User: How does a binder grip a surface where greasy side chains, a tryptophan and an isoleucine, lie among positively charged arginines and lysines? My target is a PLD phosphodiesterase domain-containing protein from candidate phyla bacteria, possibly just one domain, and I have a 78-residue minibinder.

Target: MFKRLFLSKSVAPELLQSALHTEGTFYNSFVRDLRHAKREVIIESPFIACKRTESLLPAFRRLARRGVSIRINTRNPRHHERELQIQAWQSVKKLREAGVKVKFYNDMRHRKLAIIDRSILWEGSLNILSQSYSKEVMRRTNSPVLANQMLRFTGISRWL

Starting design: GLTKAEKKKRYEELDKENMRLLDKVMKERSALYAKFKDQLKAGDKGGMEEYEKILQKIDQPFFKKQSKVIDEQEEVAQ

Co-folded model of the target and the binder:
Amino acid sequence: MFKRLFLSKSVAPELLQSALHTEGTFYNSFVRDLRHAKREVIIESPFIACKRTESLLPAFRRLARRGVSIRINTRNPRHHERELQIQAWQSVKKLREAGVKVKFYNDMRHRKLAIIDRSILWEGSLNILSQSYSKEVMRRTNSPVLANQMLRFTGISRWL
Amino acid sequence: GLTKAEKKKRYEELDKENMRLLDKVMKERSALYAKFKDQLKAGDKGGMEEYEKILQKIDQPFFKKQSKVIDEQEEVAQ
């Protein structure tokens, strides 16, 4: 009586079919996911930088024009090194002008997440909204179960 | 006390003030960069040092004023 399936019923196939990306392959796939978003994009990234923000703005503007909710949770730039703070605030300004909701946290969390339509989960080491010159990994999982599990675990969806 | 709607309104007003402070410092920074552009491109060490010194004088009042705005935002959010 070997019900191995009980331990990995609805989740294991989706996780086994998940995809891994490097810092060099992530953004093309991520922008593709953004283009297909229908209701909601949630991003948590500890840093926001001008160059990366500018590259993503066309996708965000398109989504905002279509009525897609775009929400970013990021560390308040007041906590960054002084030389990084002003450019981070400029990025926040540009994002808000594009229709993106940006909220701040003050703690030392360092998560890198994107959740699209509560069904696509991006997670890993890459700061989604800044530049990276290091080797990174990101996992893409198409699973409403895992996406909602992450939302419950982090509490990100409770932006009231 | 303030209602949820009143807290949201005040928070958004403080966001606007923060952005006004940002616009002002960016205007001052852009003017400074324009004055030193050729020296910076040439790698003129003396010009680079003077640029950085003046930049700090431009940035310091901005950070001081912005800190007060953000402190009030965090109070309103509690």

Expert: This design uses two helices. Its Leu22, Phe62, Phe63 and Ile70 cover the patch around target Ile86 and Trp89, while its acidic side chains pair with target Arg78, Lys93 and Arg96. All structures and binding outcomes here are computed predictions, not measurements. Each trial changes the best binder so far, which I call the reference.

User: Is the Lys4Leu, Ser67Asn variant predicted to bind worse?

Expert: Yes, far worse. Binder Ser67, on the second helix, hydrogen-bonds to target Arg78, while Lys4, early in the binder's first helix, has no steady contact. The variant has no reliable placement on the target, so neither change can be singled out. The starting design stays the reference.

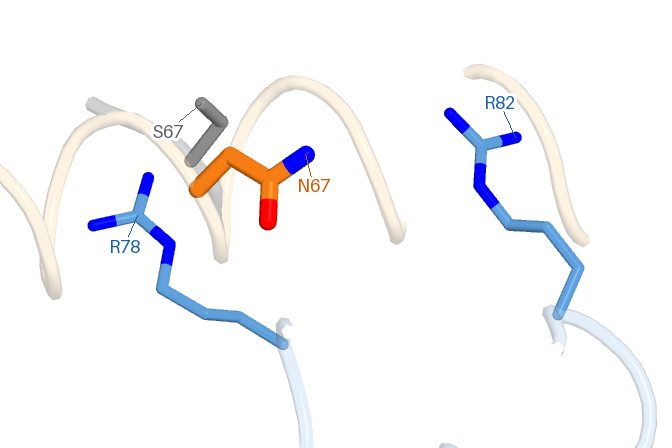
Ser67Asn is overlaid on the reference pose, with the old side chain gray, the new one orange, and target Arg78 and Arg82 blue. Only one of the repeated predictions is pictured each time, with dashes for its possible hydrogen bonds; the text counts only contacts that most of the models share.

User: Would Lys4Asp with Asn18Glu bind more weakly than the reference, or more strongly?

Expert: Much more weakly, the prediction says, so both are dropped. Binder Asn18, on the first helix, only grazes target Trp89, and the variant finds no convincing pose. Such sparse contacts explain little, though extra negative charge alone seems insufficient for this basic site.

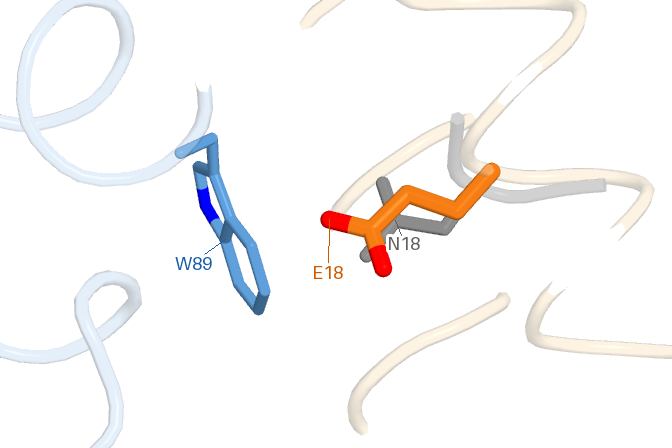
Asn18Glu is overlaid on the reference pose beside target Trp89.

User: Can the Leu22Gln, Glu74Asn variant out-bind the reference?

Expert: No, it is predicted to fall far short. Binder Leu22 rests against target Trp89, Gln90 and Lys93, and binder Glu74 forms a salt bridge with target Arg78 and a hydrogen bond with Asn106. Making a central hydrophobic residue polar while removing a charge may be why no dependable complex emerges.

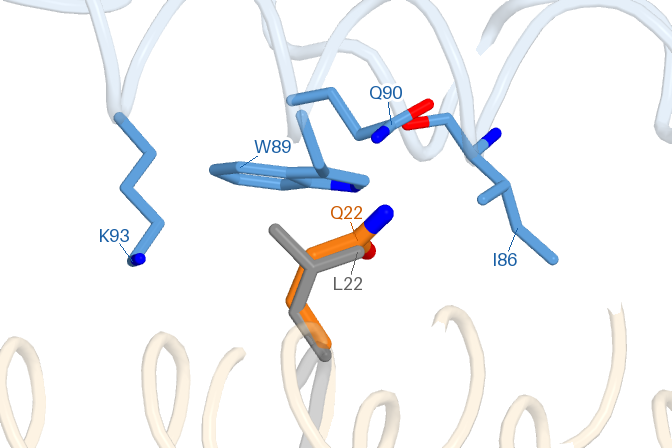
Leu22Gln is superimposed on the reference among target Ile86, Trp89, Gln90 and Lys93.

User: Does Asp15Gln with Phe62Ile improve binding?

Expert: No, predicted binding is much worse. Binder Asp15, on the first helix, pairs with target Arg96, and binder Phe62, on the second, covers target Ile86. Glutamine lacks the charge and isoleucine the broad ring, so either loss could account for the variant's uncertain placement.

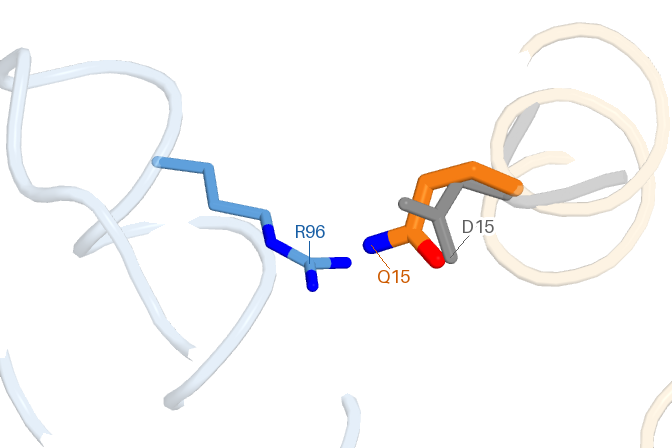
Asp15Gln is overlaid on the reference pose near target Arg96.

User: Do Asn18Leu and Phe62Tyr undermine what the reference does well?

Expert: Yes, modelled binding suffers badly, with no clear pose. Leucine replaces the amide that brushes target Trp89, and tyrosine adds a hydroxyl to the ring lying on target Ile86. Burying an unpartnered hydroxyl could be costly, but the leucine may equally be responsible.

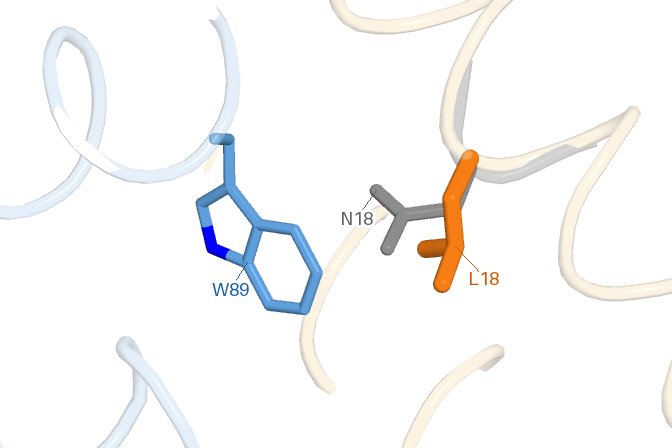
Asn18Leu is superimposed on the reference next to target Trp89.

User: Is the Asp15Gln, Ile70Val variant expected to bind worse?

Expert: Yes, by a wide margin. Binder Ile70 sits against target Arg78 and Trp89, and valine offers one carbon less to fill that space. Glutamine again removes the charge facing target Arg96. Both trials containing Asp15Gln lack a credible pose, which suggests that the salt bridge matters, although neither isolates it.

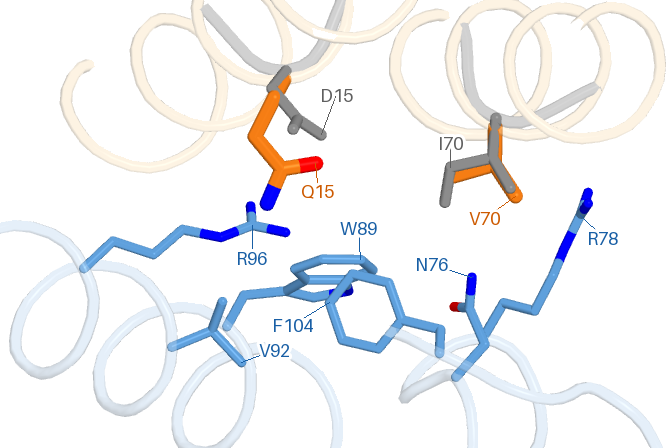
Ile70Val and Asp15Gln are overlaid on the reference near target Arg78, Trp89, Arg96 and Phe104.

User: Would Arg29Gln with Asp71Ser weaken or strengthen binding?

Expert: Weaken it greatly, by prediction. Binder Arg29 leans on target Ile86 from the first helix, and binder Asp71 pairs with target Arg78 from the second. Shorter, neutral side chains plausibly give up both packing and attraction, and the variant cannot be placed reliably.

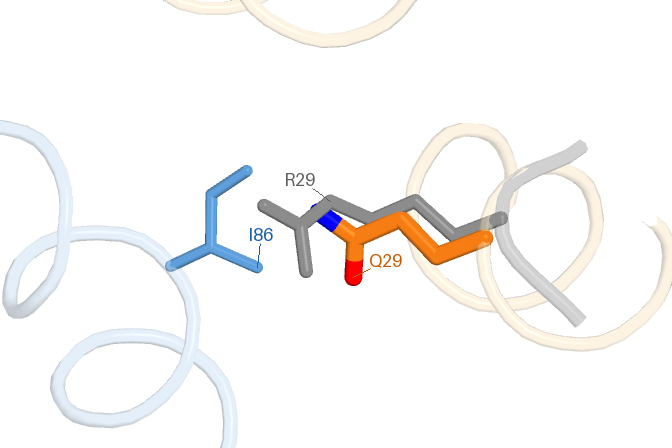
Arg29Gln is laid onto the reference pose beside target Ile86.

User: Can Asp15Trp with Asp23Trp beat the reference?

Expert: No, its computed binding is far poorer. These first-helix aspartates form salt bridges with target Arg96 and Lys93, respectively. Tryptophan can stack against a positive side chain, but no trustworthy arrangement appears here, perhaps because bulky rings substitute poorly for small acids.

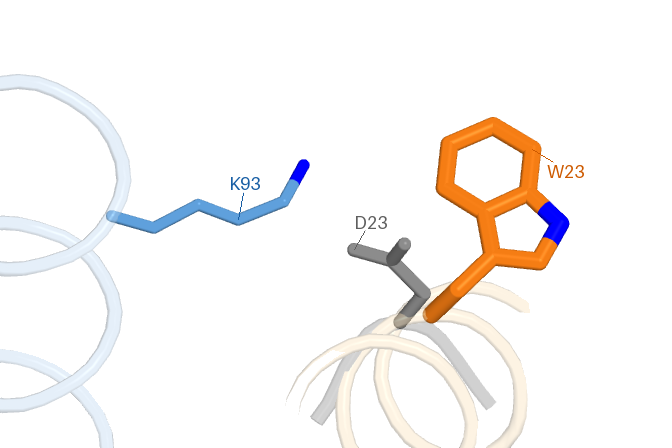
Asp23Trp is overlaid on the reference pose by target Lys93.

User: Does Asp15Glu with Phe63Leu improve binding?

Expert: No, it makes predicted binding much worse. Glutamate keeps the charge facing target Arg96 but carries it farther out. Leucine shrinks the binder side chain that meets target Arg82, Gln85 and Ile86. Both look mild, and without a settled pose I cannot say which is harmful.

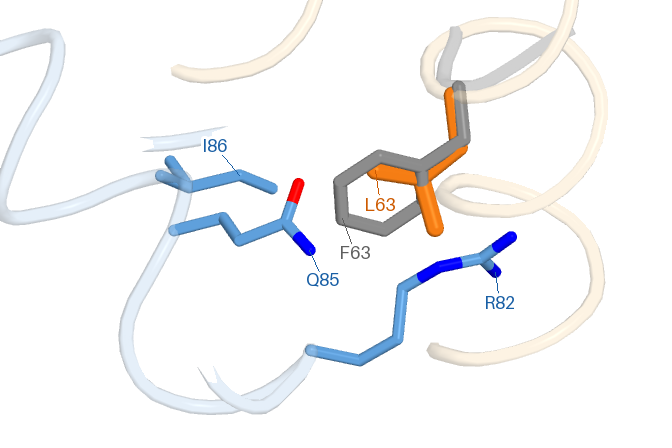
Phe63Leu is superimposed on the reference near target Arg82, Gln85 and Ile86.

User: Do Asn18Asp and Asp71Glu undermine the reference's hold?

Expert: Yes, severely in the prediction, which leaves the binder's position unresolved. Aspartate puts a charge at the edge of target Trp89, while glutamate lengthens an acid paired with target Arg78. The cost might come from shielding the new charge from water or from misaligning the salt bridge.

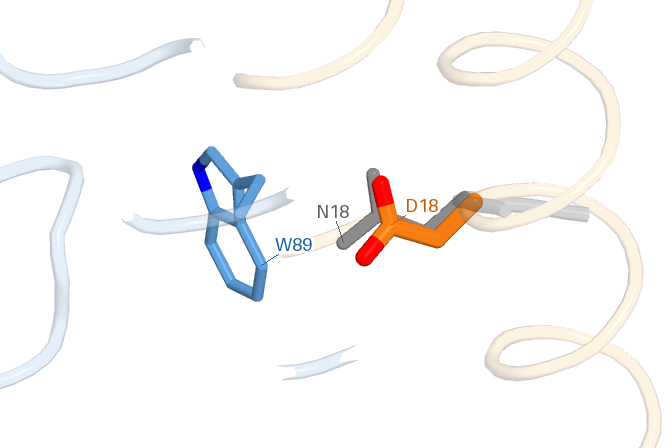
Asn18Asp is laid onto the reference pose beside target Trp89.

User: Is the Met19Phe, Asp71Leu variant going to bind worse?

Expert: Yes, it is modelled as far worse, with no definite pose. Binder Met19 lies along target Lys93, where a rigid ring may fit less easily than flexible methionine. Leucine also cannot reproduce the salt bridge from binder Asp71 to target Arg78.

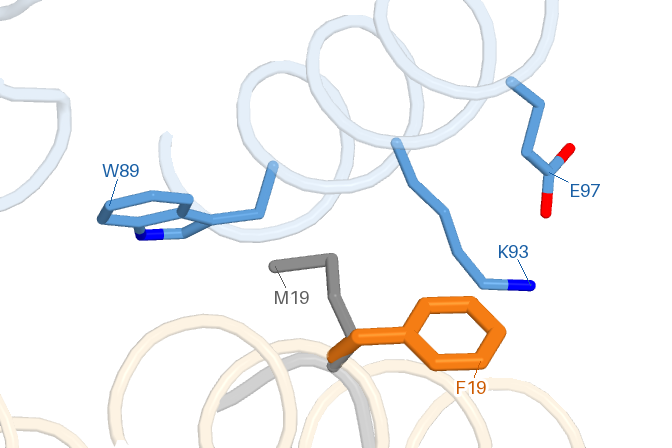
Met19Phe is overlaid on the reference among target Trp89, Lys93 and Glu97.

User: Would Asn18Val with Ile70Trp bind more weakly or more strongly?

Expert: Far more weakly is the expectation. Both original residues touch target Trp89, binder Asn18 only faintly. Tryptophan may overfill the space beside target Arg78 and Trp89, and branched valine is a relatively poor helix former, but there is no dependable pose to check either idea against.

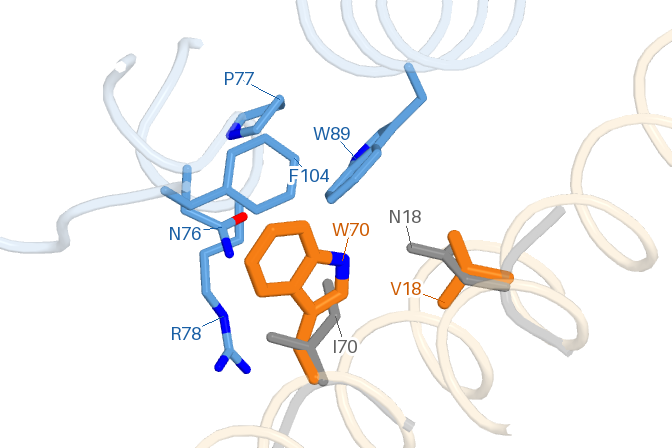
Ile70Trp and Asn18Val are superimposed on the reference near target Asn76, Arg78, Trp89 and Phe104.

User: Can the Asp23Ser, Ile70Gln variant out-bind the reference?

Expert: No, it trails far behind in predicted binding and has no convincing placement. Serine removes the charge paired with target Lys93, and glutamine puts a polar group where isoleucine meets target Arg78 and Trp89. Either could loosen the interface. The reference is still the starting design.

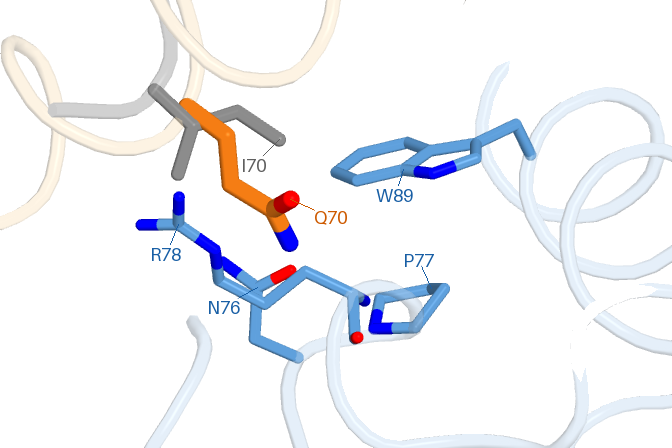
Ile70Gln is overlaid on the reference near target Asn76, Pro77, Arg78 and Trp89.

User: Does Asn18Gln with Ala77Glu improve binding?

Expert: Yes, predicted binding improves, and this becomes the reference. Where binder Asn18 only skims target Trp89, Gln18 settles against it and hydrogen-bonds to target Arg96. Binder Ala77, at the end of the second helix, has no steady partner, whereas Glu77 forms a salt bridge with target Lys103 and touches Leu160. Longer reach and a complementary charge may both help, though their effects cannot be separated.

The pose also shifts. Binder Lys7 and Lys8 now meet target Leu160, and binder Tyr11 meets target Lys103. In exchange, target Arg78 loses its packing with binder Ile70 and its salt bridge with binder Glu74.

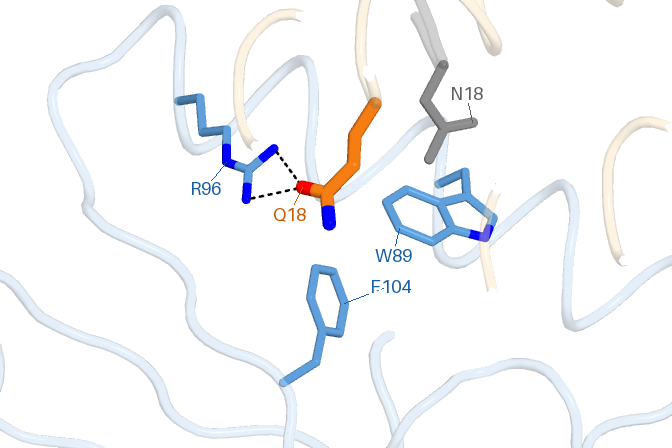
Asn18Gln is shown with target Trp89, Arg96 and Phe104.

User: Do Phe63Leu and Ser67Asn undermine what this reference does well?

Expert: No, they build on it with better predicted binding, and both are carried forward. Binder Leu63 keeps the contacts with target Gln85 and Ile86 but releases Arg82. Binder Asn67 still lies against target Arg78, while its hydrogen bond goes to target Asn76 instead, perhaps because the amide reaches farther than serine's hydroxyl.

Each change also appears in an earlier, much poorer variant. Their partners there, Asp15Glu and Lys4Leu, may be to blame, or these changes may suit only the shifted pose.

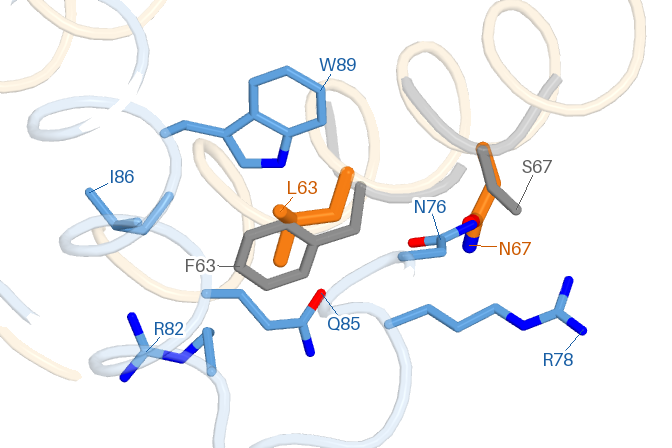
Phe63Leu and Ser67Asn are shown with target Asn76, Arg78, Arg82, Gln85 and Ile86.

User: Is the Asn67Tyr, Asp71Tyr variant predicted to bind worse?

Expert: Yes, much worse, so the reference stands. There, binder Asn67 hydrogen-bonds to target Asn76, and binder Asp71 to target Asn106. Two large rings a helical turn apart probably crowd this polar loop region, though the variant's own placement is unresolved.

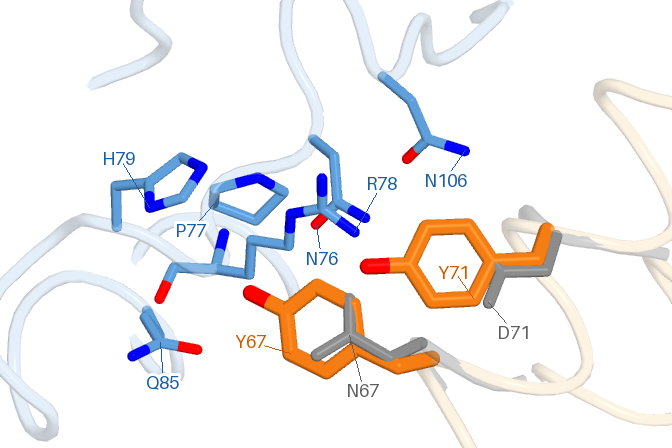
Asn67Tyr and Asp71Tyr are overlaid on the reference near target Asn76, Arg78 and Asn106.

User: Would Leu63Tyr with Asn67Ile be weaker than the reference, or stronger?

Expert: Much weaker, as modelled, and neither is kept. Tyrosine adds bulk and a hydroxyl where binder Leu63 meets target Gln85 and Ile86. Isoleucine's side chain cannot hydrogen-bond to target Asn76. Either might explain why no reliable complex appears.

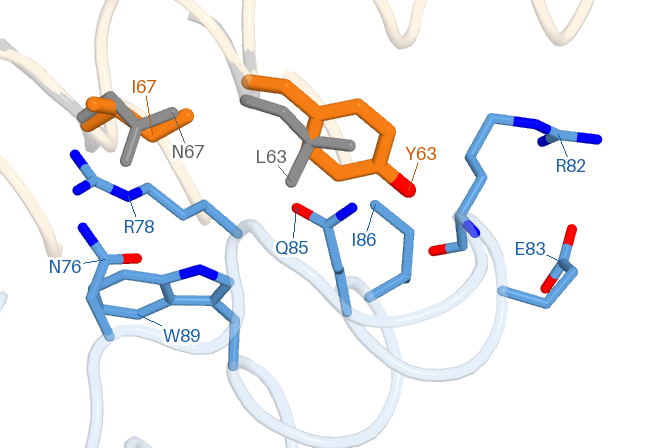
Leu63Tyr and Asn67Ile are superimposed on the reference near target Asn76, Arg78, Gln85 and Ile86.

User: Can Asp15Tyr with Gln18Trp out-bind the reference?

Expert: No, it is predicted to fall far short and is dropped. Binder Asp15 holds target Arg96 through a salt bridge, packing and a backbone hydrogen bond, while binder Gln18 links that arginine with target Trp89. Two aromatics likely disrupt this compact polar network, and the variant has no clear pose.

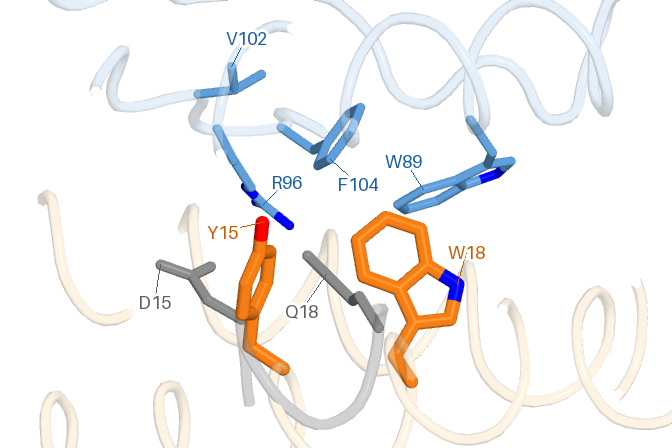
Asp15Tyr and Gln18Trp are overlaid on the reference near target Trp89, Arg96, Val102 and Phe104.

User: Which design is best overall?

Expert: The one carrying Asn18Gln, Phe63Leu, Ser67Asn and Ala77Glu. It is predicted to bind far better than the start, with a confidently modelled interface.

Final design: GLTKAEKKKRYEELDKEQMRLLDKVMKERSALYAKFKDQLKAGDKGGMEEYEKILQKIDQPFLKKQNKVIDEQEEVEQ

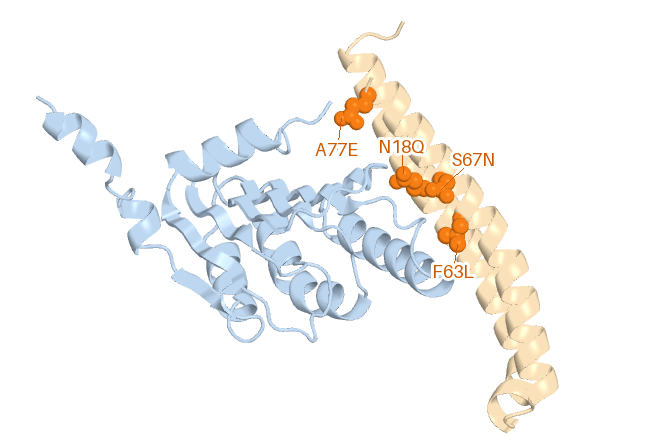
The final complex shows the target in pale blue, the binder in pale orange, and side chains that differ from the start as orange spheres.

User: What does this target want from a binder?

Expert: The predictions favor a hydrophobic center, with binder Met19, Leu22, Phe62, Leu63 and Ile70 covering the target helix around Ile86 and Trp89. Around it, they favor acids facing bases: binder Asp15 with target Arg96, Asp23 with target Lys93, Glu77 with target Lys103, and Glu52 and Asp59 with target Arg82. Polar side chains of suitable length complete the fit, with binder Gln18 spanning target Trp89 and Arg96, binder Asn67 reaching target Asn76, and binder Asp71 and Glu74 bonding to target Asn106.

Because the changes come in pairs, advice on any one position is tentative. Still, the predictions favor avoiding large aromatics at binder positions 15, 18, 23, 67 and 71, avoiding polar replacements at 22 and 70, and keeping the charge on the surrounding acids.